# How a minibinder sits on the ATP synthase epsilon chain

The starting design is an 84-residue, mostly helical minibinder that lays one short strand against its target, the ATP synthase epsilon chain from Petrotogaceae. All structures and binding outcomes here come from computation, not measurement.

Target sequence: MFNLKIVTPRGIKAEIKAKYAEFTTVEGGIGVLTNRLPIVAKLKVSPLKIKTEDDKEELFAIHGGIIEMDGKEMIILTTAAERPEEIDVETTMKAIESAKAKLSQIENTAEKAKVQAEIEKNMVRISIVKK

Starting binder sequence: SKEKEELEKRRKEHDASLVFPLEPKGFLQGIKKAVNFIKKEKDKEFKKELIEDVKDLAEIFREKYKDYKKDQKELEEILKELNQ

In silico complex, binder last:
């Protein structure tokens, strides 16, 4: 068991007593059963999957950030975290299609990378809503 | 106090197996490492704690990779080593 806290600029998004958490760092996907190991890692835009102390599953779309574990708690610092019910599938799918169409017409490398990142973010958001 | 420091060192070594990659072979390798660590552990209370951690890992693996029949079979073979 460990305490997990998700913090955004707007405040604390969630505080959860967790048995287990899954997340994706820039180094790869990681599962964690303990917060006793000190870790500081940069997070990708990715799903966060949490198994709570009562064996329920909670999912978030994490918009990048930092994860810290220090032996007391796990803290996720992110610009945004979204629960599945906060994500509109139809609107998000349309945004992906629109961005993909723009991508084929963009020559500038920096602009292309921005649009690709938007597509990736929205695909992550869709991935936690699917049944 | 030296005994406390040695126990904390072994605890930290085991804790590394509780942070693991999310692909089936890497996950299984982590569980196997934890089982091998348990087999070497002499402190009965610590060993009991380690066994509970492996049970939790195994439960997660069974759920996450339920369609991976070969890997599920390997998991059960690894867990048999805990039955002395």
């Amino acid at each position: 068991m460990f305490n997990l806290k998700i913090v955004t600029p707007r405040g604390i998004k969630a505080e959860i007593k967790a048995k287990y958490a899954e997340f994706t760092t820039v180094e790869g996907g990681i599962g964690v059963l303990t917060n006793r190991l000190p870790i500081v890692a940069k997070l990708k835009v990715s799903p966060l999957k949490i198994k709570t102390e009562d064996d329920k599953e909670e999912l978030f779309a994490i918009h990048g950030g930092i994860i810290e574990m220090d032996g007391k708690e796990m803290i996720i610092l992110t610009t945004a975290a979204e629960r599945p019910e906060e994500i509109d599938v139809e609107t998000t799918m349309k945004a992906i299609e629109s961005a993909k169409a723009k991508l084929s017409q963009i020559e500038n490398t920096a602009e292309k990378a921005k649009v690709q990142a938007e597509i990736e973010k929205n695909m992550v958001r869709i991935s936690i809503v699917k049944k | 106090s030296k005994e406390k420091e040695e126990l904390e060192k072994r605890r930290k070594e085991h804790d590394a197996s509780l942070v693991f990659p999310l692909e089936p072979k890497g996950f299984l390798q982590g569980i196997k490492k934890a089982v091998n660590f348990i087999k070497k552990e002499k402190d009965k209370e610590f060993k009991k704690e380690l066994i509970e951690d492996v049970k939790d890992l195994a439960e997660i693996f069974r759920e996450k990779y339920k369609d991976y029949k070969k890997d599920q079979k390997e998991l059960e073979e690894i867990l048999k080593e805990l039955n002395q």

Binder residues L18, F20 and L22 form backbone hydrogen bonds with target L33, G31 and G29, respectively, while binder V19 rests against target V32, L37 and I39. On one side, D15 in the binder's helix 1 forms a salt bridge with target R36. On another, helix 3 covers target L33 and Y20, and its K64 pairs with target E22. Each step below mutates the parent, meaning the best design so far, and is compared with it.

## The paired strand and its flanks

The first step changes L to N at position 18, where the leucine lies against target L33 and T34. Would this variant lose grip on the target? Yes, its grip is predicted to loosen, and the model cannot place it reliably. Asparagine is similar in size but polar, so it probably makes a poor partner for the greasy side chain of target L33.

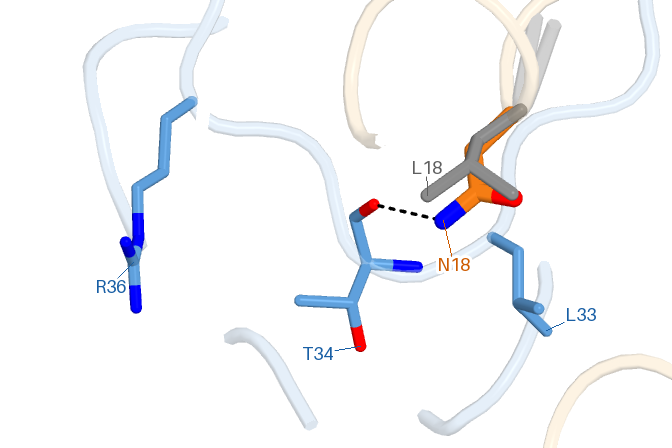
L to N at position 18, with the old side chain in gray, the new one in orange, and target L33, T34 and R36 in blue. Dashes in these pictures mark polar contacts in a single prediction; the description keeps to bonds found in a majority of the models.

The next step combines L to P at position 18, F to V at 20, E to Q at 49 and L to E at 57. Both leucines touch target L33, the phenylalanine meets target Y20 and G31, and the glutamate grazes target R36. What happens to the interaction? It loosens greatly in the prediction, leaving no dependable binding arrangement. Three hydrophobic interface residues change at once, so the blame cannot be assigned to one.

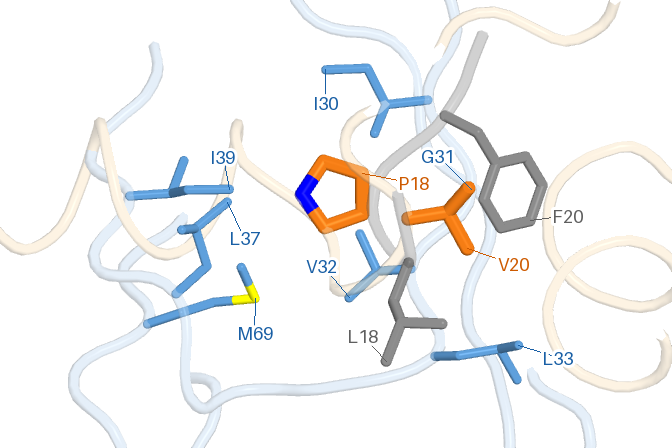
F to V at position 20 and L to P at 18, laid onto the parent's pose, with target I30, G31, V32, L33, L37, I39 and M69.

Now take R to T at position 11 with I to F at 60. The arginine sits near the like charge of target R36, and the isoleucine touches target Y20 and L33. Would this pair hurt the grip? Yes, predicted binding is much weaker, with no clear docking position. Removing a repulsion should help, which suggests that the larger ring fits poorly, but neither mutation is tested alone.

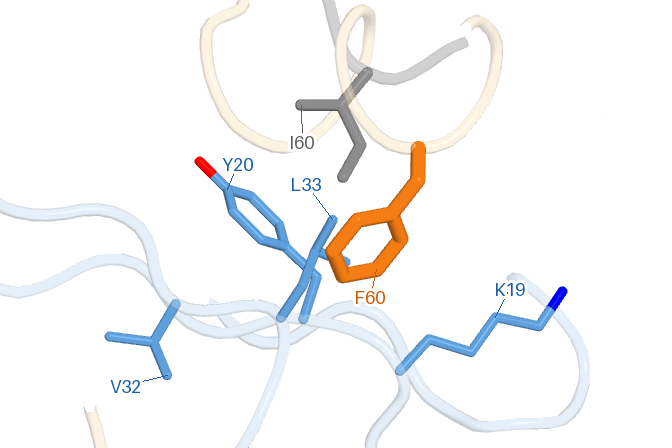
I to F at position 60, laid onto the parent's pose, with target K19, Y20, V32 and L33.

Another step makes D to T at position 15, L to H at 22, E to D at 59 and I to Y at 60. In the parent, these residues respectively pair with target R36, lie on target E22, G29 and I30, brush target K51, and cover target Y20 and L33. Does the variant retain less affinity? Yes, far less is predicted, and its placement is uncertain. A lost salt bridge and two new rings at packed positions could each contribute.

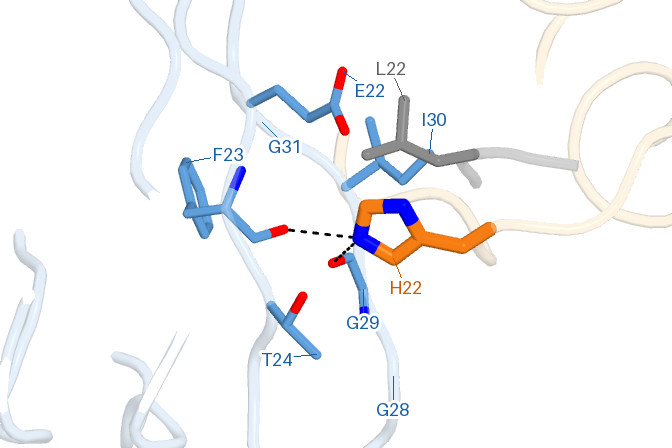
L to H at position 22, with target E22, F23, T24 and G28 through G31.

Consider L to P at position 18 alone, replacing the leucine that contacts target L33 and T34. Would the binder lose grip? Yes, its computed grip loosens sharply, and no trustworthy pose emerges. Like asparagine, proline gives up the leucine's packing. It also constrains the backbone and lacks an amide hydrogen, which may explain the larger loss right beside the paired strand.

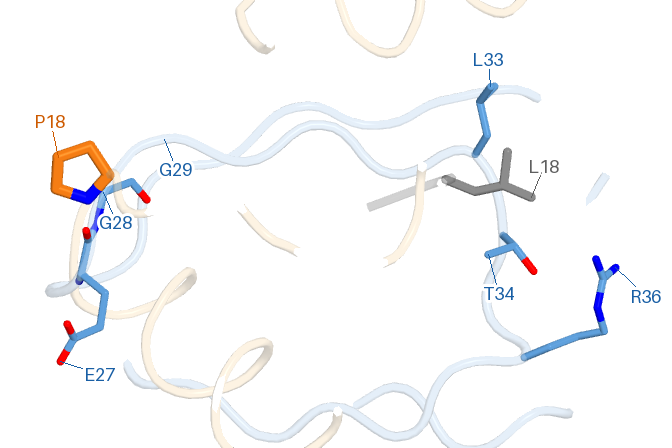
L to P at position 18, laid onto the parent's pose, with target E27, G28, G29, L33, T34 and R36.

## Helix 1 and the target's loop

Binder D15 touches target T34 and forms the salt bridge with target R36. What does D to V at position 15 do to the interaction? It is predicted to loosen it, and the binder's placement becomes unreliable. Valine has no charge to offer the arginine, so the missing salt bridge is the likely cause.

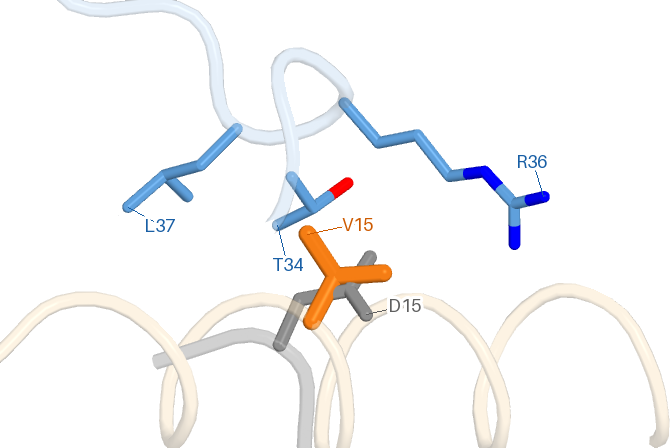
D to V at position 15, with target T34, R36 and L37.

D to K at position 15 replaces that same partner of target R36. Would it hurt the grip? Yes, modelled binding weakens greatly, again without a settled pose. Lysine puts a positive charge beside the arginine, and turning attraction into repulsion plausibly costs more than the neutral valine does.

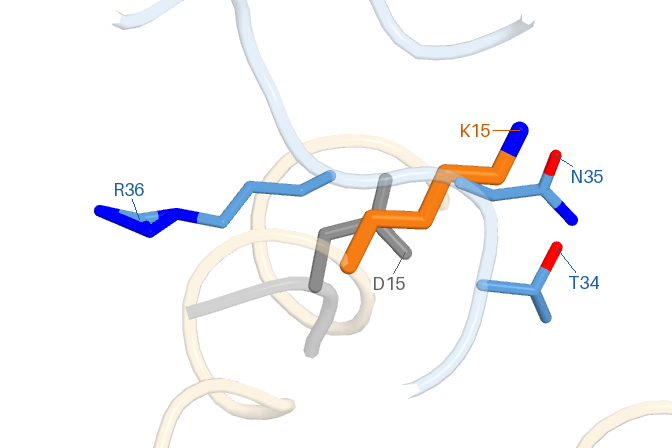
D to K at position 15, with target T34, N35 and R36.

## The binder's strand, loop and surrounding helices

This step pairs F to L at position 20 with D to E at 56. The phenylalanine lies against target Y20 and G31, and the aspartate against target L33. Does the variant retain less affinity than the parent? No, it is predicted to hold more, and it becomes the new parent.

Binder L20 keeps the backbone bond to target G31 but gives up the ring's packing. Binder E56 still touches target L33 and now forms a salt bridge with target K51, though it also nears the like charge of target D55. Target L33 gains binder D53 as a neighbor and loses binder I60. The longer reach of glutamate may explain the gain, but the two mutations are not tested separately.

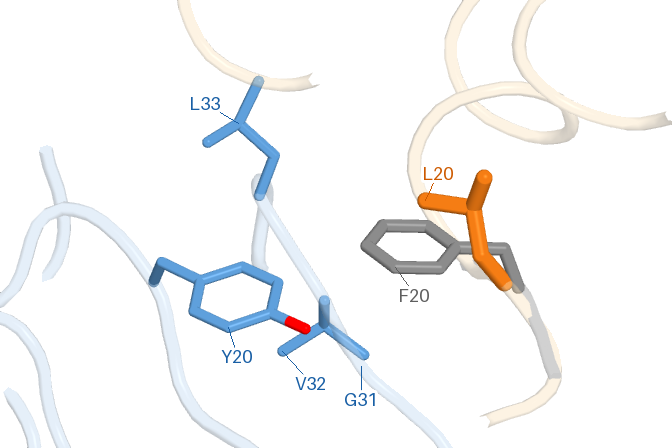
F to L at position 20, with target Y20, G31, V32 and L33.

Next come L to E at position 22, F to M at 27, I to A at 60 and K to Q at 64. The leucine rests on target E22 and G29 through G31, the phenylalanine grazes target Y20, the isoleucine leans on that tyrosine, and the lysine pairs with target E22. Would this variant lose grip? Yes, its predicted grip loosens.

The binder settles in a different pose. Its E22 makes no lasting contact, while its M27, A60 and Q64 gather around target P9. Placing an acid near target E22 while removing that residue's lysine partner may disfavor the original site.

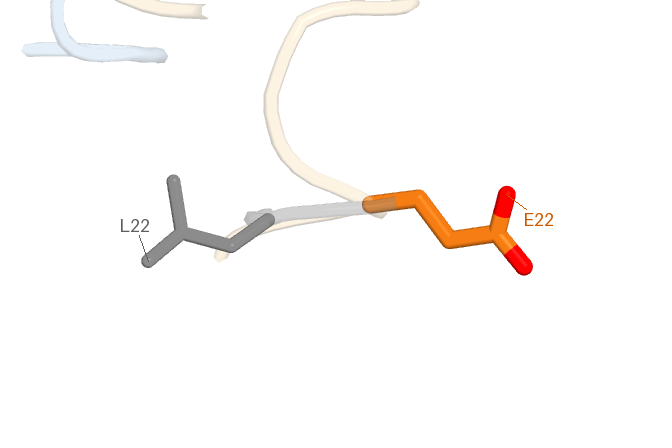
L to E at position 22, with the parent laid onto the new pose and no target residue close enough to draw.

Binder I38, in helix 2, has no consistent contact with the target. What does I to A at position 38 do to the interaction? It tightens it in the prediction, and the mutation is carried forward. The alanine does not engage the target either, and binder L22 stops touching target G31. These contacts do not explain the gain.

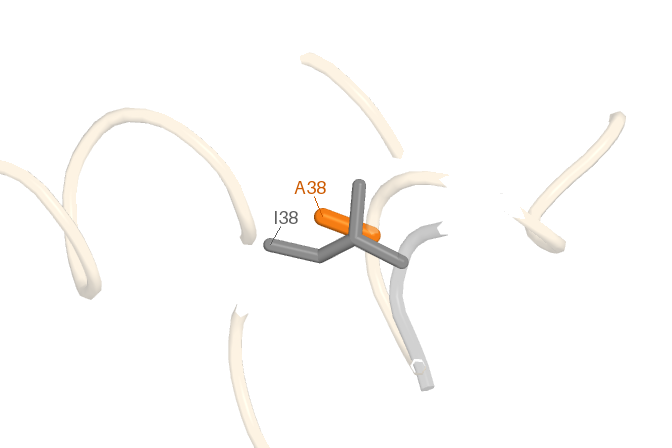
I to A at position 38, with no target residue close enough to draw.

Now combine D to L at position 15, L to I at 20, F to Y at 27 and K to R at 64. The aspartate and lysine form salt bridges with target R36 and E22, the leucine's backbone bonds to target G31, and the phenylalanine brushes target Y20. Would this set hurt the grip? Yes, binding is expected to be far weaker, and the model finds no convincing placement. Losing the bridge to target R36 fits the earlier results at position 15, though the other mutations may add to the damage.

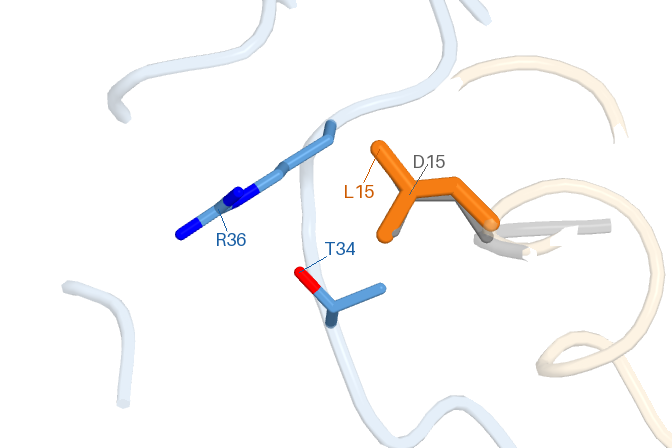
D to L at position 15, with target T34 and R36.

L to F at position 22 enlarges a side chain that rests on target E22, G29 and I30. Does this variant retain less affinity? Yes, its computed affinity is far lower. The phenylalanine keeps those contacts and the backbone bond to target G29, and even adds target F23, so the contacts do not account for the loss. The rigid ring may simply fit this spot less comfortably than leucine.

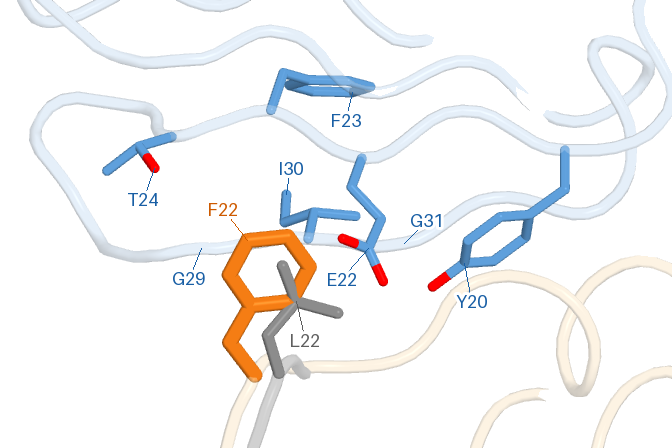
L to F at position 22, with target Y20, E22, F23, T24, G29, I30 and G31.

The following step joins L to I at position 20 with E to K at 74. The leucine bonds through its backbone to target G31, while the glutamate, in helix 4, has no regular target partner. Would the binder lose grip? Yes, its modelled grip loosens. The backbone bond survives and binder K74 stays out of the interface, so no lost contact explains the result. Isoleucine's branching near the backbone could matter, as could the charge reversal.

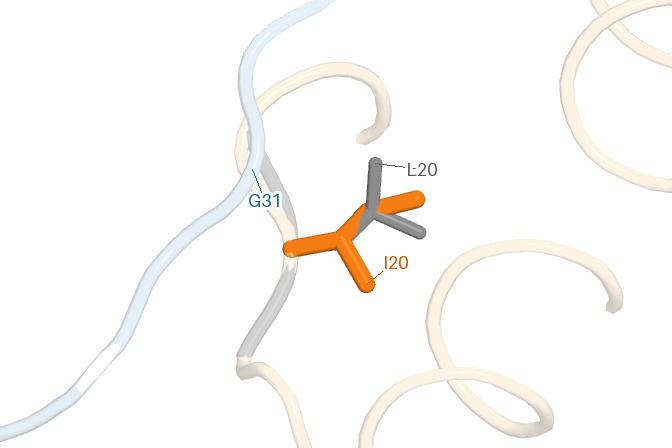
L to I at position 20, with target G31.

## Helix 3 and the neighboring strand

Binder L57 presses on target L33 from helix 3. What does L to Y at position 57 do to the interaction? It is predicted to loosen it severely, leaving the binder without a reliable pose. Several binder residues already surround target L33, so there is probably little room for a large ring with a polar tip.

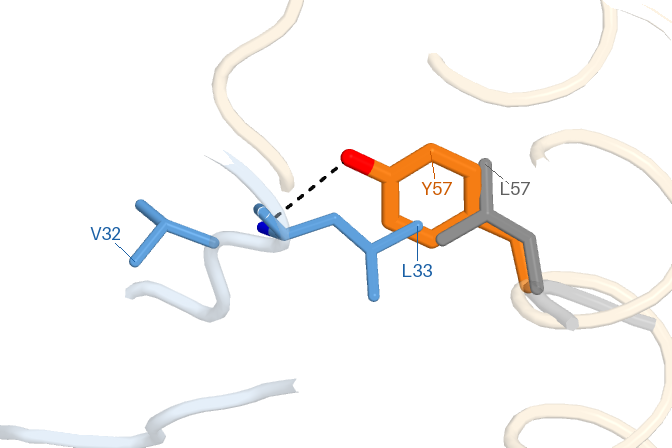
L to Y at position 57, with target V32 and L33.

Binder P21 sits in the strand and only skims target G29. Would P to N at position 21 hurt the grip? Yes, predicted binding weakens. Asparagine makes the same faint contact, and binder L22 regains its touch on target G31. Since little changes at the interface, proline may serve by holding the backbone in a shape suited to pairing.

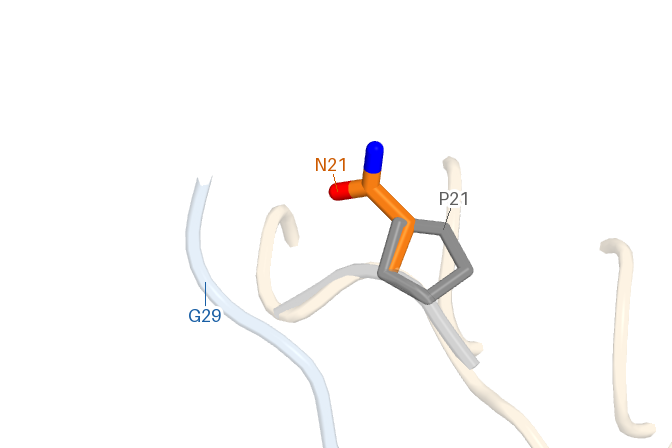
P to N at position 21, with target G29.

Within helix 3, take K to R at position 47, E to D at 49, L to Q at 50 and E to K at 59. None of these residues keeps up a contact with the target in the parent. Does the variant retain less affinity? No, it is predicted to hold more, and all four mutations are kept.

Binder K59 forms a salt bridge with target D55, although it also lies near the positive target K51. The other three stay out of contact, and binder D15 no longer touches target T34. The new bridge is a plausible source of the gain, but no step isolates it.

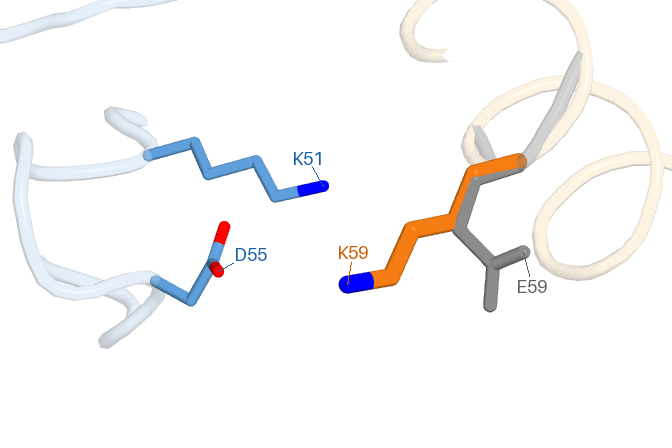
E to K at position 59, with target K51 and D55.

## The whole interface

That variant is the best design overall and is predicted to bind far better than the start. It carries F to L at position 20, I to A at 38, K to R at 47, E to D at 49, L to Q at 50, D to E at 56 and E to K at 59. Its interface is modelled with confidence, and in it binder E56 pairs with both K19 and K51 of the target.

Final binder sequence: SKEKEELEKRRKEHDASLVLPLEPKGFLQGIKKAVNFAKKEKDKEFRKDQIEDVKELAKIFREKYKDYKKDQKELEEILKELNQ

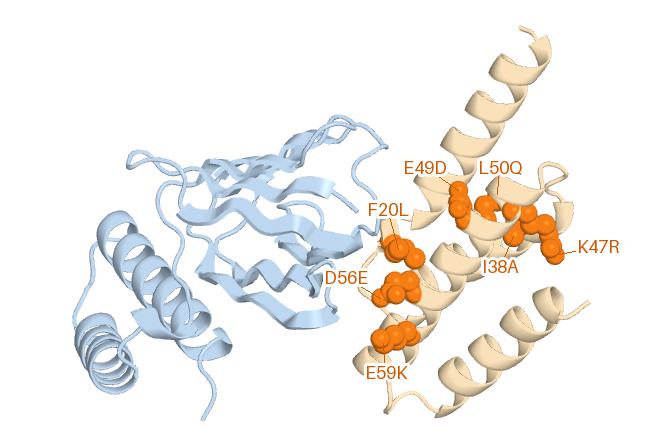
The whole final complex, with the target in pale blue, the binder in pale orange, and side chains that differ from the start as orange spheres.

The predictions favor a binder that pairs its backbone with target G29, G31 and L33, using leucines at positions 22, 20 and 18, with proline at 21. Moderately sized hydrophobic side chains supply much of the packing: binder L18 and L57 on target L33, binder I60 on target Y20, and binder V19, which is never varied, on target V32, L37 and I39.

Around this core, the predictions favor complementary charges. The clearest case is aspartate at position 15, facing target R36. Glutamate at 56 facing target K19 and K51, and lysines at 59 and 64 facing target D55 and E22, fit the same pattern, though they are varied only alongside other mutations. What the predictions advise against is losing the acid at 15, putting a polar residue or proline at 18, and placing aromatic rings at 22, 57 and possibly 60.